# Designing a minibinder against a DUF4936 family protein

The target is a DUF4936 family protein from a Rhodocyclaceae bacterium.

Target sequence: MPGNGSELYIYYRLQPDALQALLPALREIQAALAADHGCRAALRRRRDDDTVMEIYSGLADPTALLVDLDARLDRIGFSRHLAADSGRHVERFECV

Starting binder: SWKKLSKEIRKELEEAVKELSDLINEVLREGKISAEEYAEFMEPLMWFVVGVENMPEEQQSEYIKRTRSEIKSEIEAKRNS

The predicted pose of the binder on its target:
Amino acid sequence: MPGNGSELYIYYRLQPDALQALLPALREIQAALAADHGCRAALRRRRDDDTVMEIYSGLADPTALLVDLDARLDRIGFSRHLAADSGRHVERFECV
Amino acid sequence: SWKKLSKEIRKELEEAVKELSDLINEVLREGKISAEEYAEFMEPLMWFVVGVENMPEEQQSEYIKRTRSEIKSEIEAKRNS
């Protein structure tokens, strides 16, 4: 049964100091997505790793979340902050 | 996608992630963990993937084998508790 929803794990590397600059905007986006899609959102970074991980859980429609997320990121010019050889890596799982 | 990894390592990692995520789902279906606990198992699994991508190629296969076994043991311990 899909009552537990889907999970999305999105990870990437940013240019130096870009997370500090982006953090308020990313938190606002996550709060809006959590409200609009009825999901939980988290942002993780390990101390010795340049990788940032966004986690969205309890999703009824992960495709809809991704479309909304991509639009919001485009509006803030997110992609110009990615490290030169990094993209946004998206992994999707079903919580059955 | 895991485009930076060799074909052999990518296949090995895909198999590990599938086995572990399937196991976590089994434990959830058995009622042994909550949806919140499911996420607590999935996040380390994804950091395992990040770890493989970030290490020298010659270390990747041994890391996959060792870490897959360690994560599996943690899930089984929860299942049997």
């Amino acid at each position: 049964m899909p009552g537990n929803g889907s999970e999305l794990y999105i990870y990437y590397r940013l240019q130096p100091d870009a997370l500090q600059a982006l953090l308020p905007a990313l938190r606002e986006i996550q709060a809006a997505l959590a409200a609009d899609h009825g999901c939980r959102a988290a942002l993780r970074r390990r101390r010795d790793d340049d990788t940032v991980m966004e986690i969205y859980s309890g999703l009824a429609d992960p495709t809809a979340l991704l479309v909304d997320l991509d639009a919001r990121l485009d509006r803030i010019g997110f992609s110009r902050h990615l490290a030169a050889d990094s993209g946004r890596h998206v992994e999707r799982f079903e919580c059955v | 996608s895991w485009k930076k990894l060799s074909k052999e390592i990518r296949k090995e990692l895909e198999e590990a992630v599938k086995e572990l995520s399937d196991l976590i789902n089994e434990v959830l279906r058995e009622g042994k963990i909550s949806a919140e606990e499911y996420a607590e198992f999935m996040e380390p699994l994804m950091w395992f993937v990040v770890g493989v991508e970030n290490m020298p190629e010659e270390q990747q296969s041994e890391y996959i084998k060792r870490t897959r076994s360690e994560i599996k043991s943690e899930i089984e311990a929860k299942r049997n508790s």

All structures and binding effects described here are computed predictions, not measurements.

## The contacts around target Phe93 and Tyr11

The first mutant carries the binder substitutions Y38W, E53D and N54T, and is predicted to bind more weakly than the start. Tyr38, in binder helix 2, hydrogen-bonds to the backbone of target Glu94. Tryptophan covers more surface but lacks the hydroxyl and loses that bond, while the shorter Asp53 gives up a hydrogen bond to target Tyr11. The added packing apparently cannot repay these losses.

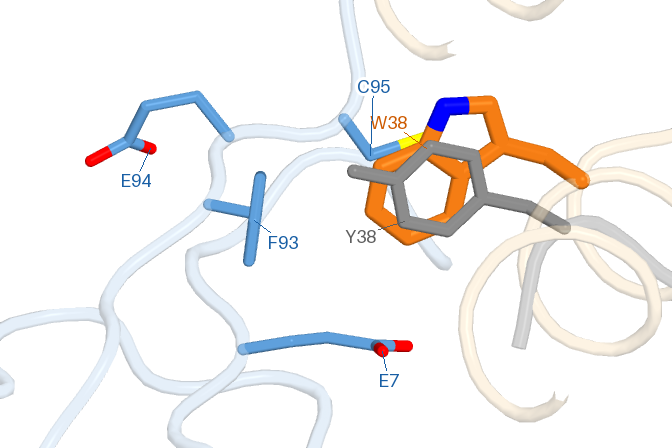
Y38W beside target Glu7, Phe93, Glu94 and Cys95, with the old side chain gray, the new one orange and target residues blue. Here and below, any dashes link polar atoms that lie close in one sampled model; the discussion ignores those that don't recur across predictions.

Together, W2H, L28Q and M42W are predicted to impair binding severely. Binder Met42 normally rests against target Tyr9 and Phe93, and Leu28 against target Cys95 and Val96. The mutant cannot be placed reliably, so explanations are tentative: rigid tryptophan may not fit where methionine bends, and glutamine makes a nonpolar contact polar.

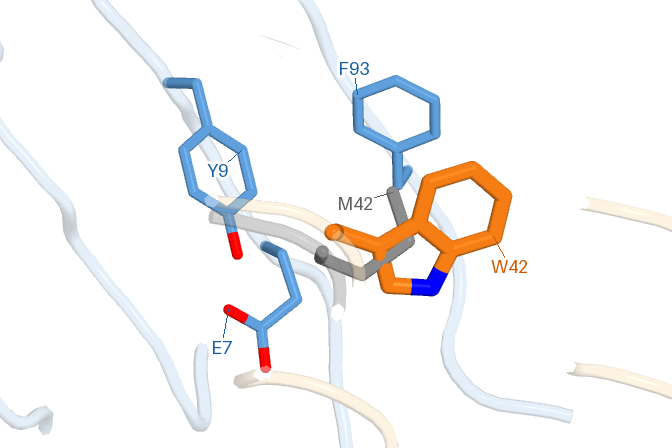
M42W with target Glu7, Tyr9 and Phe93.

W2F, V49I and E53K leave predicted binding essentially unchanged. In the binder's N-terminal loop, Trp2 hydrogen-bonds to target Tyr11 and Glu91, whereas Phe2 nestles against target Tyr11, Tyr12, Arg13, Thr51 and His89. Binder Lys53 keeps the bond to Tyr11, whose hydroxyl can both donate and accept. The start remains the best design so far.

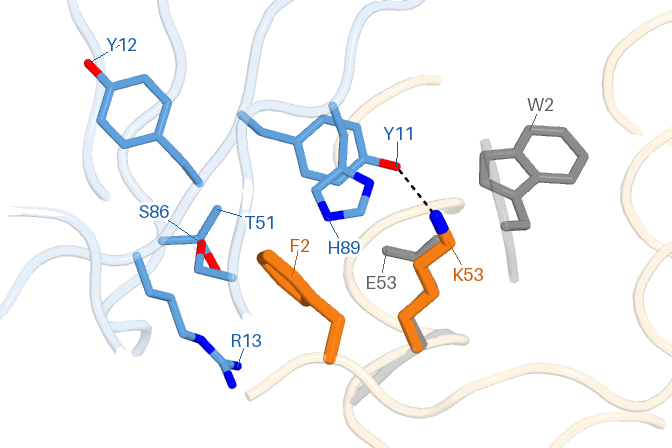
W2F and E53K near target Tyr11, Arg13 and His89, with the old binder laid onto the new pose.

With W2F, E53R and E57P, predicted binding again stays about level, and nothing is carried forward. Phe2 finds the same patch, binder Arg53 touches target Tyr11 without a hydrogen bond, and Pro57 makes no lasting target contact. The bond from position 53 therefore seems dispensable, at least alongside Phe2.

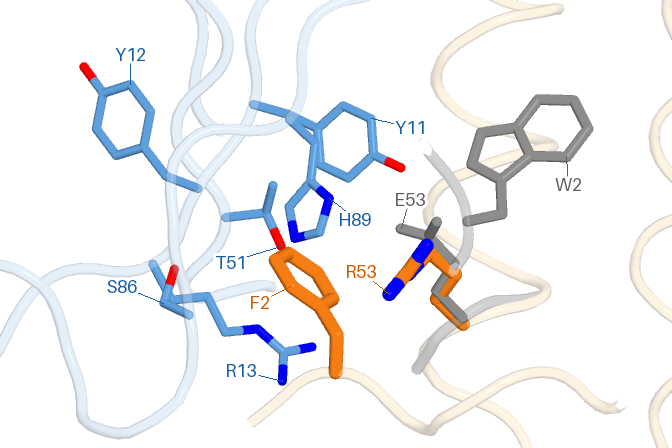
W2F and E53R near target Tyr11, Arg13 and His89, with the old binder laid onto the new pose.

The mutant with W2N, A39V and M42Y is predicted to bind far more weakly. Its pose is uncertain, but it removes the loop's aromatic ring and again puts a bulky ring where binder Met42 meets target Tyr9 and Phe93. Either change could be costly.

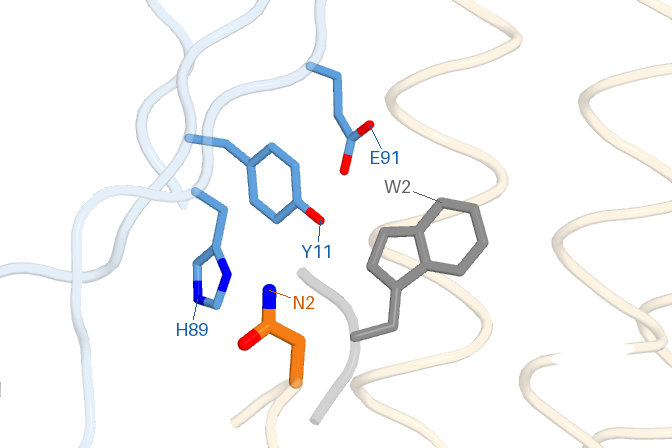
W2N, laid onto the earlier pose, with target Tyr11, His89 and Glu91.

S21I, V50I and E53W are predicted to impair binding greatly. Ile21 still meets target Phe93, and Ile50 target Tyr11 and Thr51, while Trp53 trades a hydrogen bond to Tyr11 for packing. Elsewhere, binder Leu28 leaves target Cys95 and Val96, and binder Tyr38 loses its bond to the target backbone. Perhaps the larger side chains disturb how the helices sit.

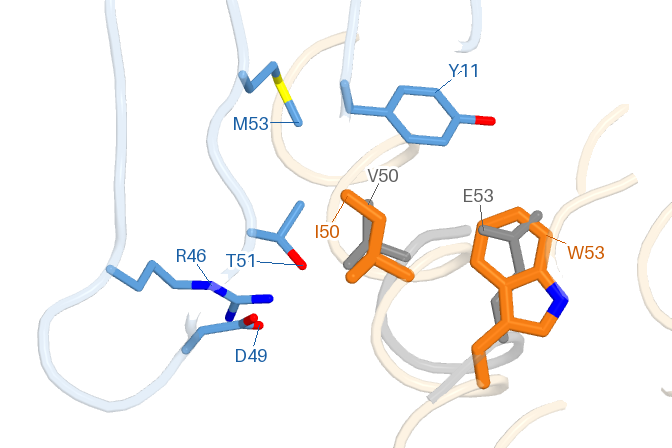
V50I and E53W with target Tyr11, Thr51 and Met53.

## Helix 2 across the target's strands

Combining N25D, E43R and M46R gives much weaker predicted binding. No dependable pose emerges, but the old contacts suggest reasons. Binder Glu43 forms a salt bridge with target Arg44, which arginine would repel. Arg46 brings charge to where the binder's methionine lies among target Tyr9, Met53, Glu91 and Phe93. Binder Asn25 bonds to the target backbone, and aspartate lacks its side-chain donor.

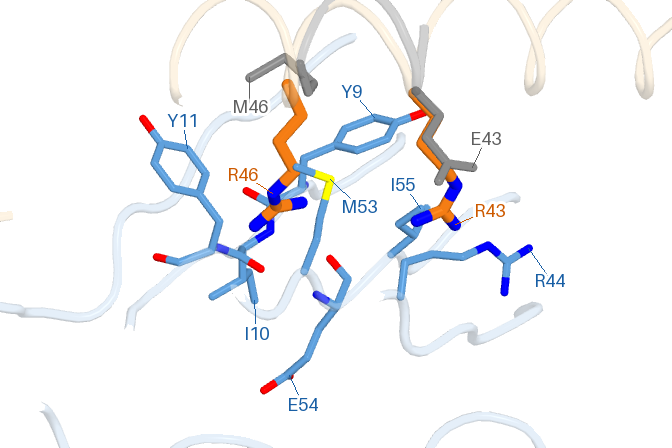
E43R and M46R, laid onto the earlier pose, with target Tyr9, Arg44, Met53 and Ile55.

M42S, W47Y and E53G are also predicted to weaken binding sharply, leaving the binder's placement unresolved. Binder Trp47 normally spreads across target Arg44, Arg45, Arg46, Thr51 and Met53, and its broad ring suits arginine and methionine neighbours. All three substitutions shrink side chains, probably sacrificing contact, and glycine may also loosen the helix.

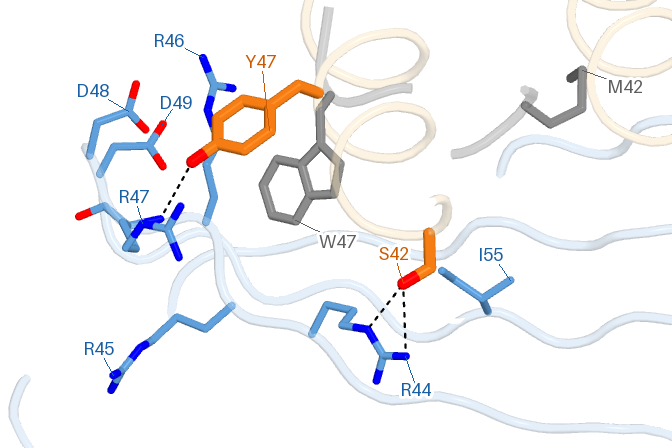
W47Y and M42S with target Arg44, Arg45, Arg46 and Ile55.

A mutant bearing W2S, A35E and A39E is predicted to bind more weakly. Ser2 loses tryptophan's hydrogen bonds and only grazes target Asp85, while Glu35 loses alanine's contact with target Asn4. Binder Glu39 gains a salt bridge to target Arg40 but sits near target Glu7, so repulsion may offset the attraction.

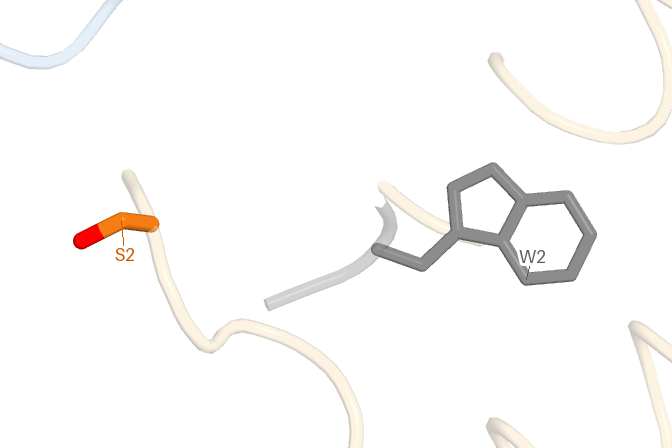
W2S, with the old binder laid onto the new pose and no target residue near enough to draw.

M46Y, E53I and N54H are predicted to impair binding heavily. Without a trustworthy pose, one can only infer that tyrosine fits poorly into the space binder Met46 fills between target Tyr9, Met53 and Phe93. Isoleucine's side chain also cannot hydrogen-bond to target Tyr11.

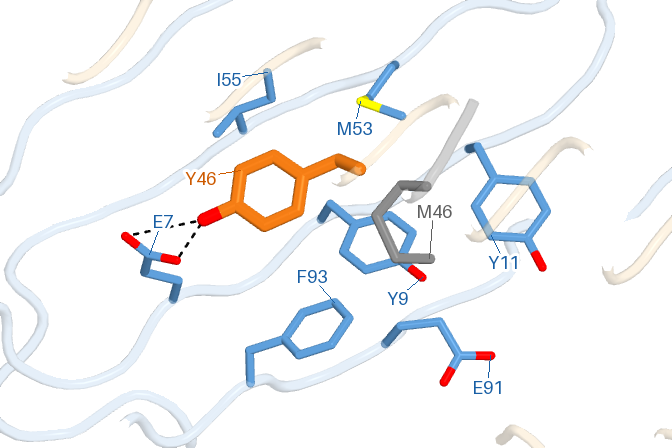
M46Y among target Tyr9, Met53, Glu91 and Phe93.

Much weaker binding is likewise predicted for S21F, M42L and M46N. All three original binder residues touch target Phe93, so its surroundings change at once. The new arrangement is unclear, though short, polar asparagine seems an unlikely replacement for methionine's hydrophobic reach.

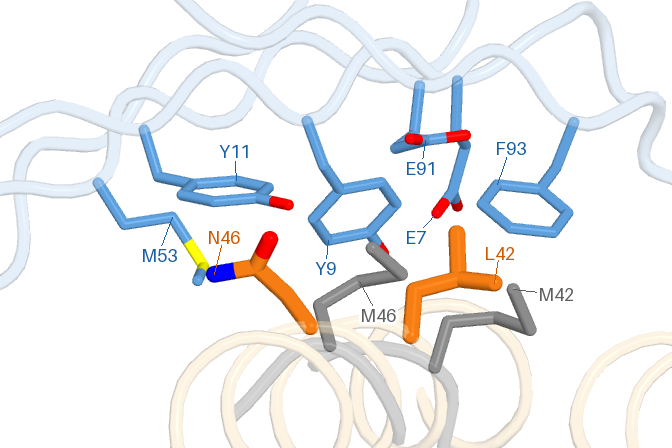
M46N and M42L, laid onto the earlier pose, with target Tyr9, Met53 and Phe93.

## The target's charged residues and their neighbours

W2F, G51D and N54S are predicted to improve binding. Phe2 settles against target Tyr11, Tyr12, Arg13 and His89, and Ser54 hydrogen-bonds to target Arg13. Where binder Gly51 had no stable contact, Asp51 forms a salt bridge with target Arg46, despite target Asp49 nearby. The earlier Phe2 mutants also bonded to Arg13 from position 54 without a net gain, which makes the bridge a plausible contributor, though no mutant isolates it. This becomes the best design so far, and all three substitutions carry forward.

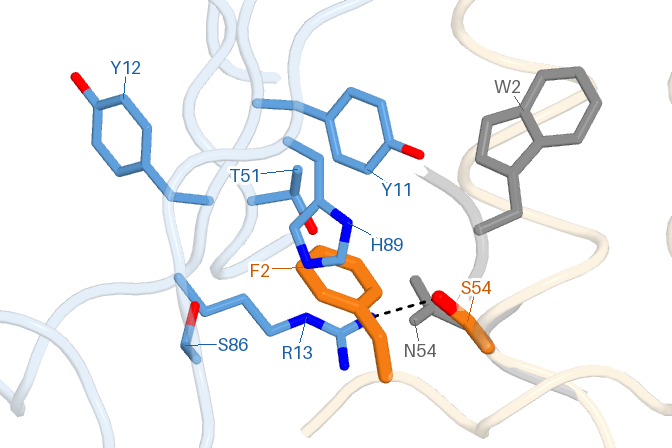
W2F and N54S near target Tyr11, Tyr12, Arg13 and His89, with the old binder laid onto the new pose.

On this new background, F2E, E43H and S54D are predicted to impair binding severely. The model settles on no clear complex. Likely costs are the loss of binder Phe2's ring and of the salt bridge to target Arg44, which histidine cannot supply.

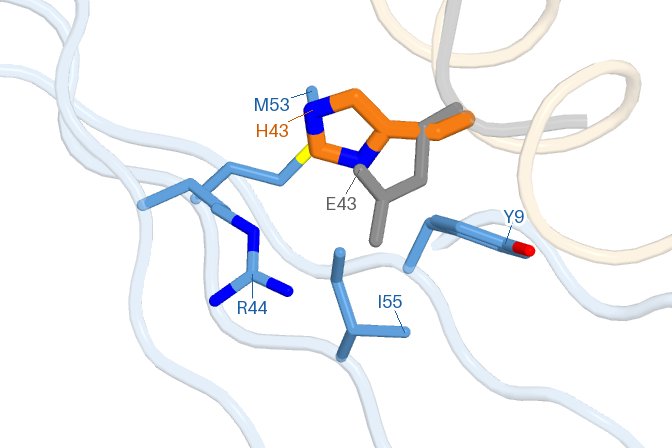
E43H, laid onto the earlier pose, with target Tyr9, Arg44, Met53 and Ile55.

The mutant with M42W, W47L and S54E is predicted to bind far more weakly than the best design so far. Its geometry is also uncertain. Tryptophan may crowd target Phe93, leucine probably covers less of target Arg44 and Arg46 than binder Trp47 does, and glutamate may not reproduce serine's bond to target Arg13.

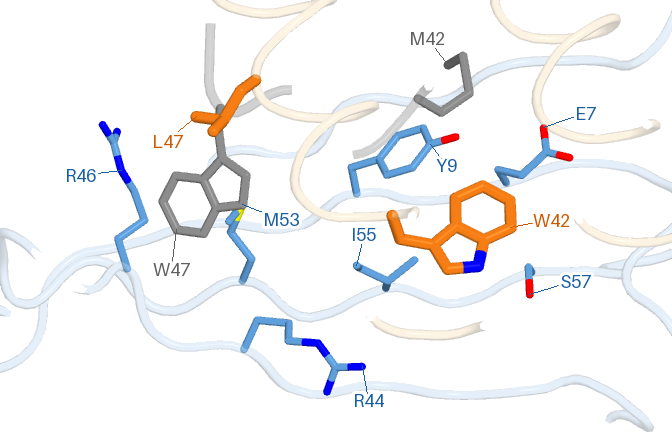
W47L and M42W with target Tyr9, Arg44, Arg46 and Met53.

With S21H, Y38R and R68H, the binder is predicted to bind more tightly. His21, in helix 1, keeps the contact with target Phe93 and adds a hydrogen bond to the backbone of target Glu94. Binder Arg38 replaces a hydrogen bond to target Glu7 with a salt bridge, while still touching target Cys95. His68, in helix 3, makes no steady contact, so the first two substitutions are the likelier contributors. All three are kept in the best design so far.

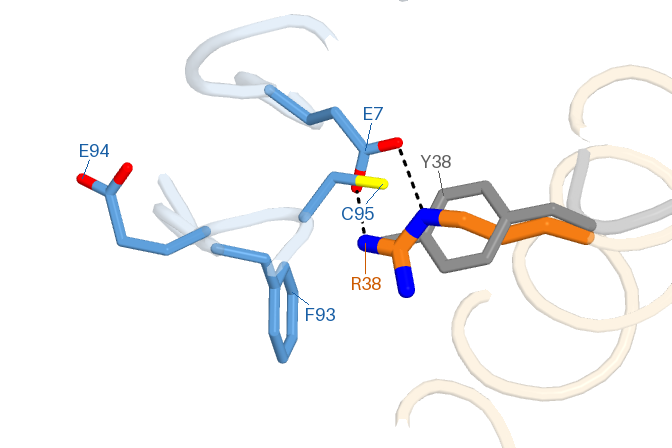
Y38R beside target Glu7, Phe93, Glu94 and Cys95.

Adding F2K, N25Y and D51Y is predicted to weaken binding drastically. The pose is unreliable, but lysine would bring positive charge toward target Arg13. The tyrosines replace the binder's partners for the target's Glu94 backbone and Arg46 side chain, probably disrupting both interactions.

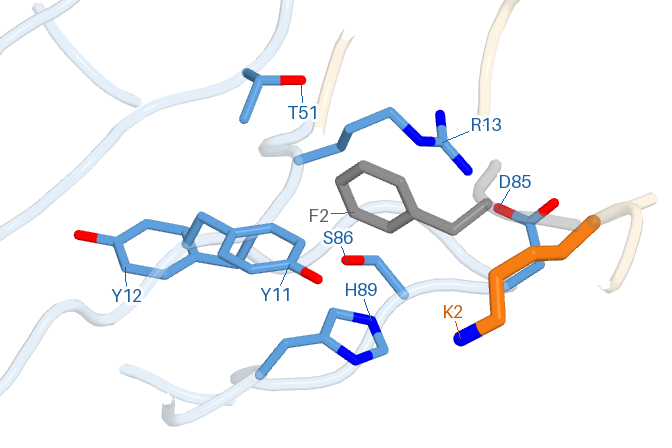
F2K with target Tyr11, Arg13, Asp85 and His89.

## The whole interface

The best design overall carries W2F, S21H, Y38R, G51D, N54S and R68H. It is predicted to bind far more tightly than the start, with a confidently modelled interface.

Final binder: SFKKLSKEIRKELEEAVKELHDLINEVLREGKISAEERAEFMEPLMWFVVDVESMPEEQQSEYIKRTHSEIKSEIEAKRNS

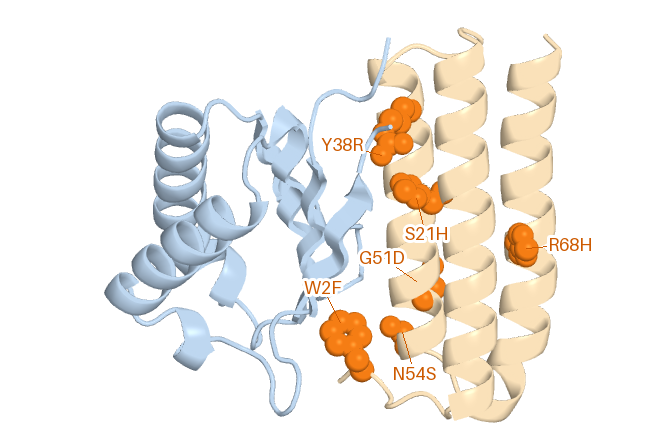
The final complex, with the target pale blue, the binder pale orange and side chains that differ from the start as orange spheres.

The predictions favor a hydrophobic centre on binder helix 2: flexible Met42 and Met46 against target Tyr9 and Phe93, broad Trp47 over target Arg44, Arg46 and Met53, and compact Val50 beside target Tyr11. In the binder's loop, they favor an aromatic residue at position 2.

Around this centre, they favor complementary charges, with binder Arg38, Glu43 and Asp51 facing target Glu7, Arg44 and Arg46, respectively. Hydrogen bonds complete the interface, from binder His21 and Asn25 to the target's Glu94 backbone, and from binder Glu53 and Ser54 to target Tyr11 and Arg13.

They argue against replacing either central methionine, shrinking Trp47, removing the acid at position 43, or putting small polar or charged residues at position 2. Because every mutant combines substitutions, each of these preferences remains an inference.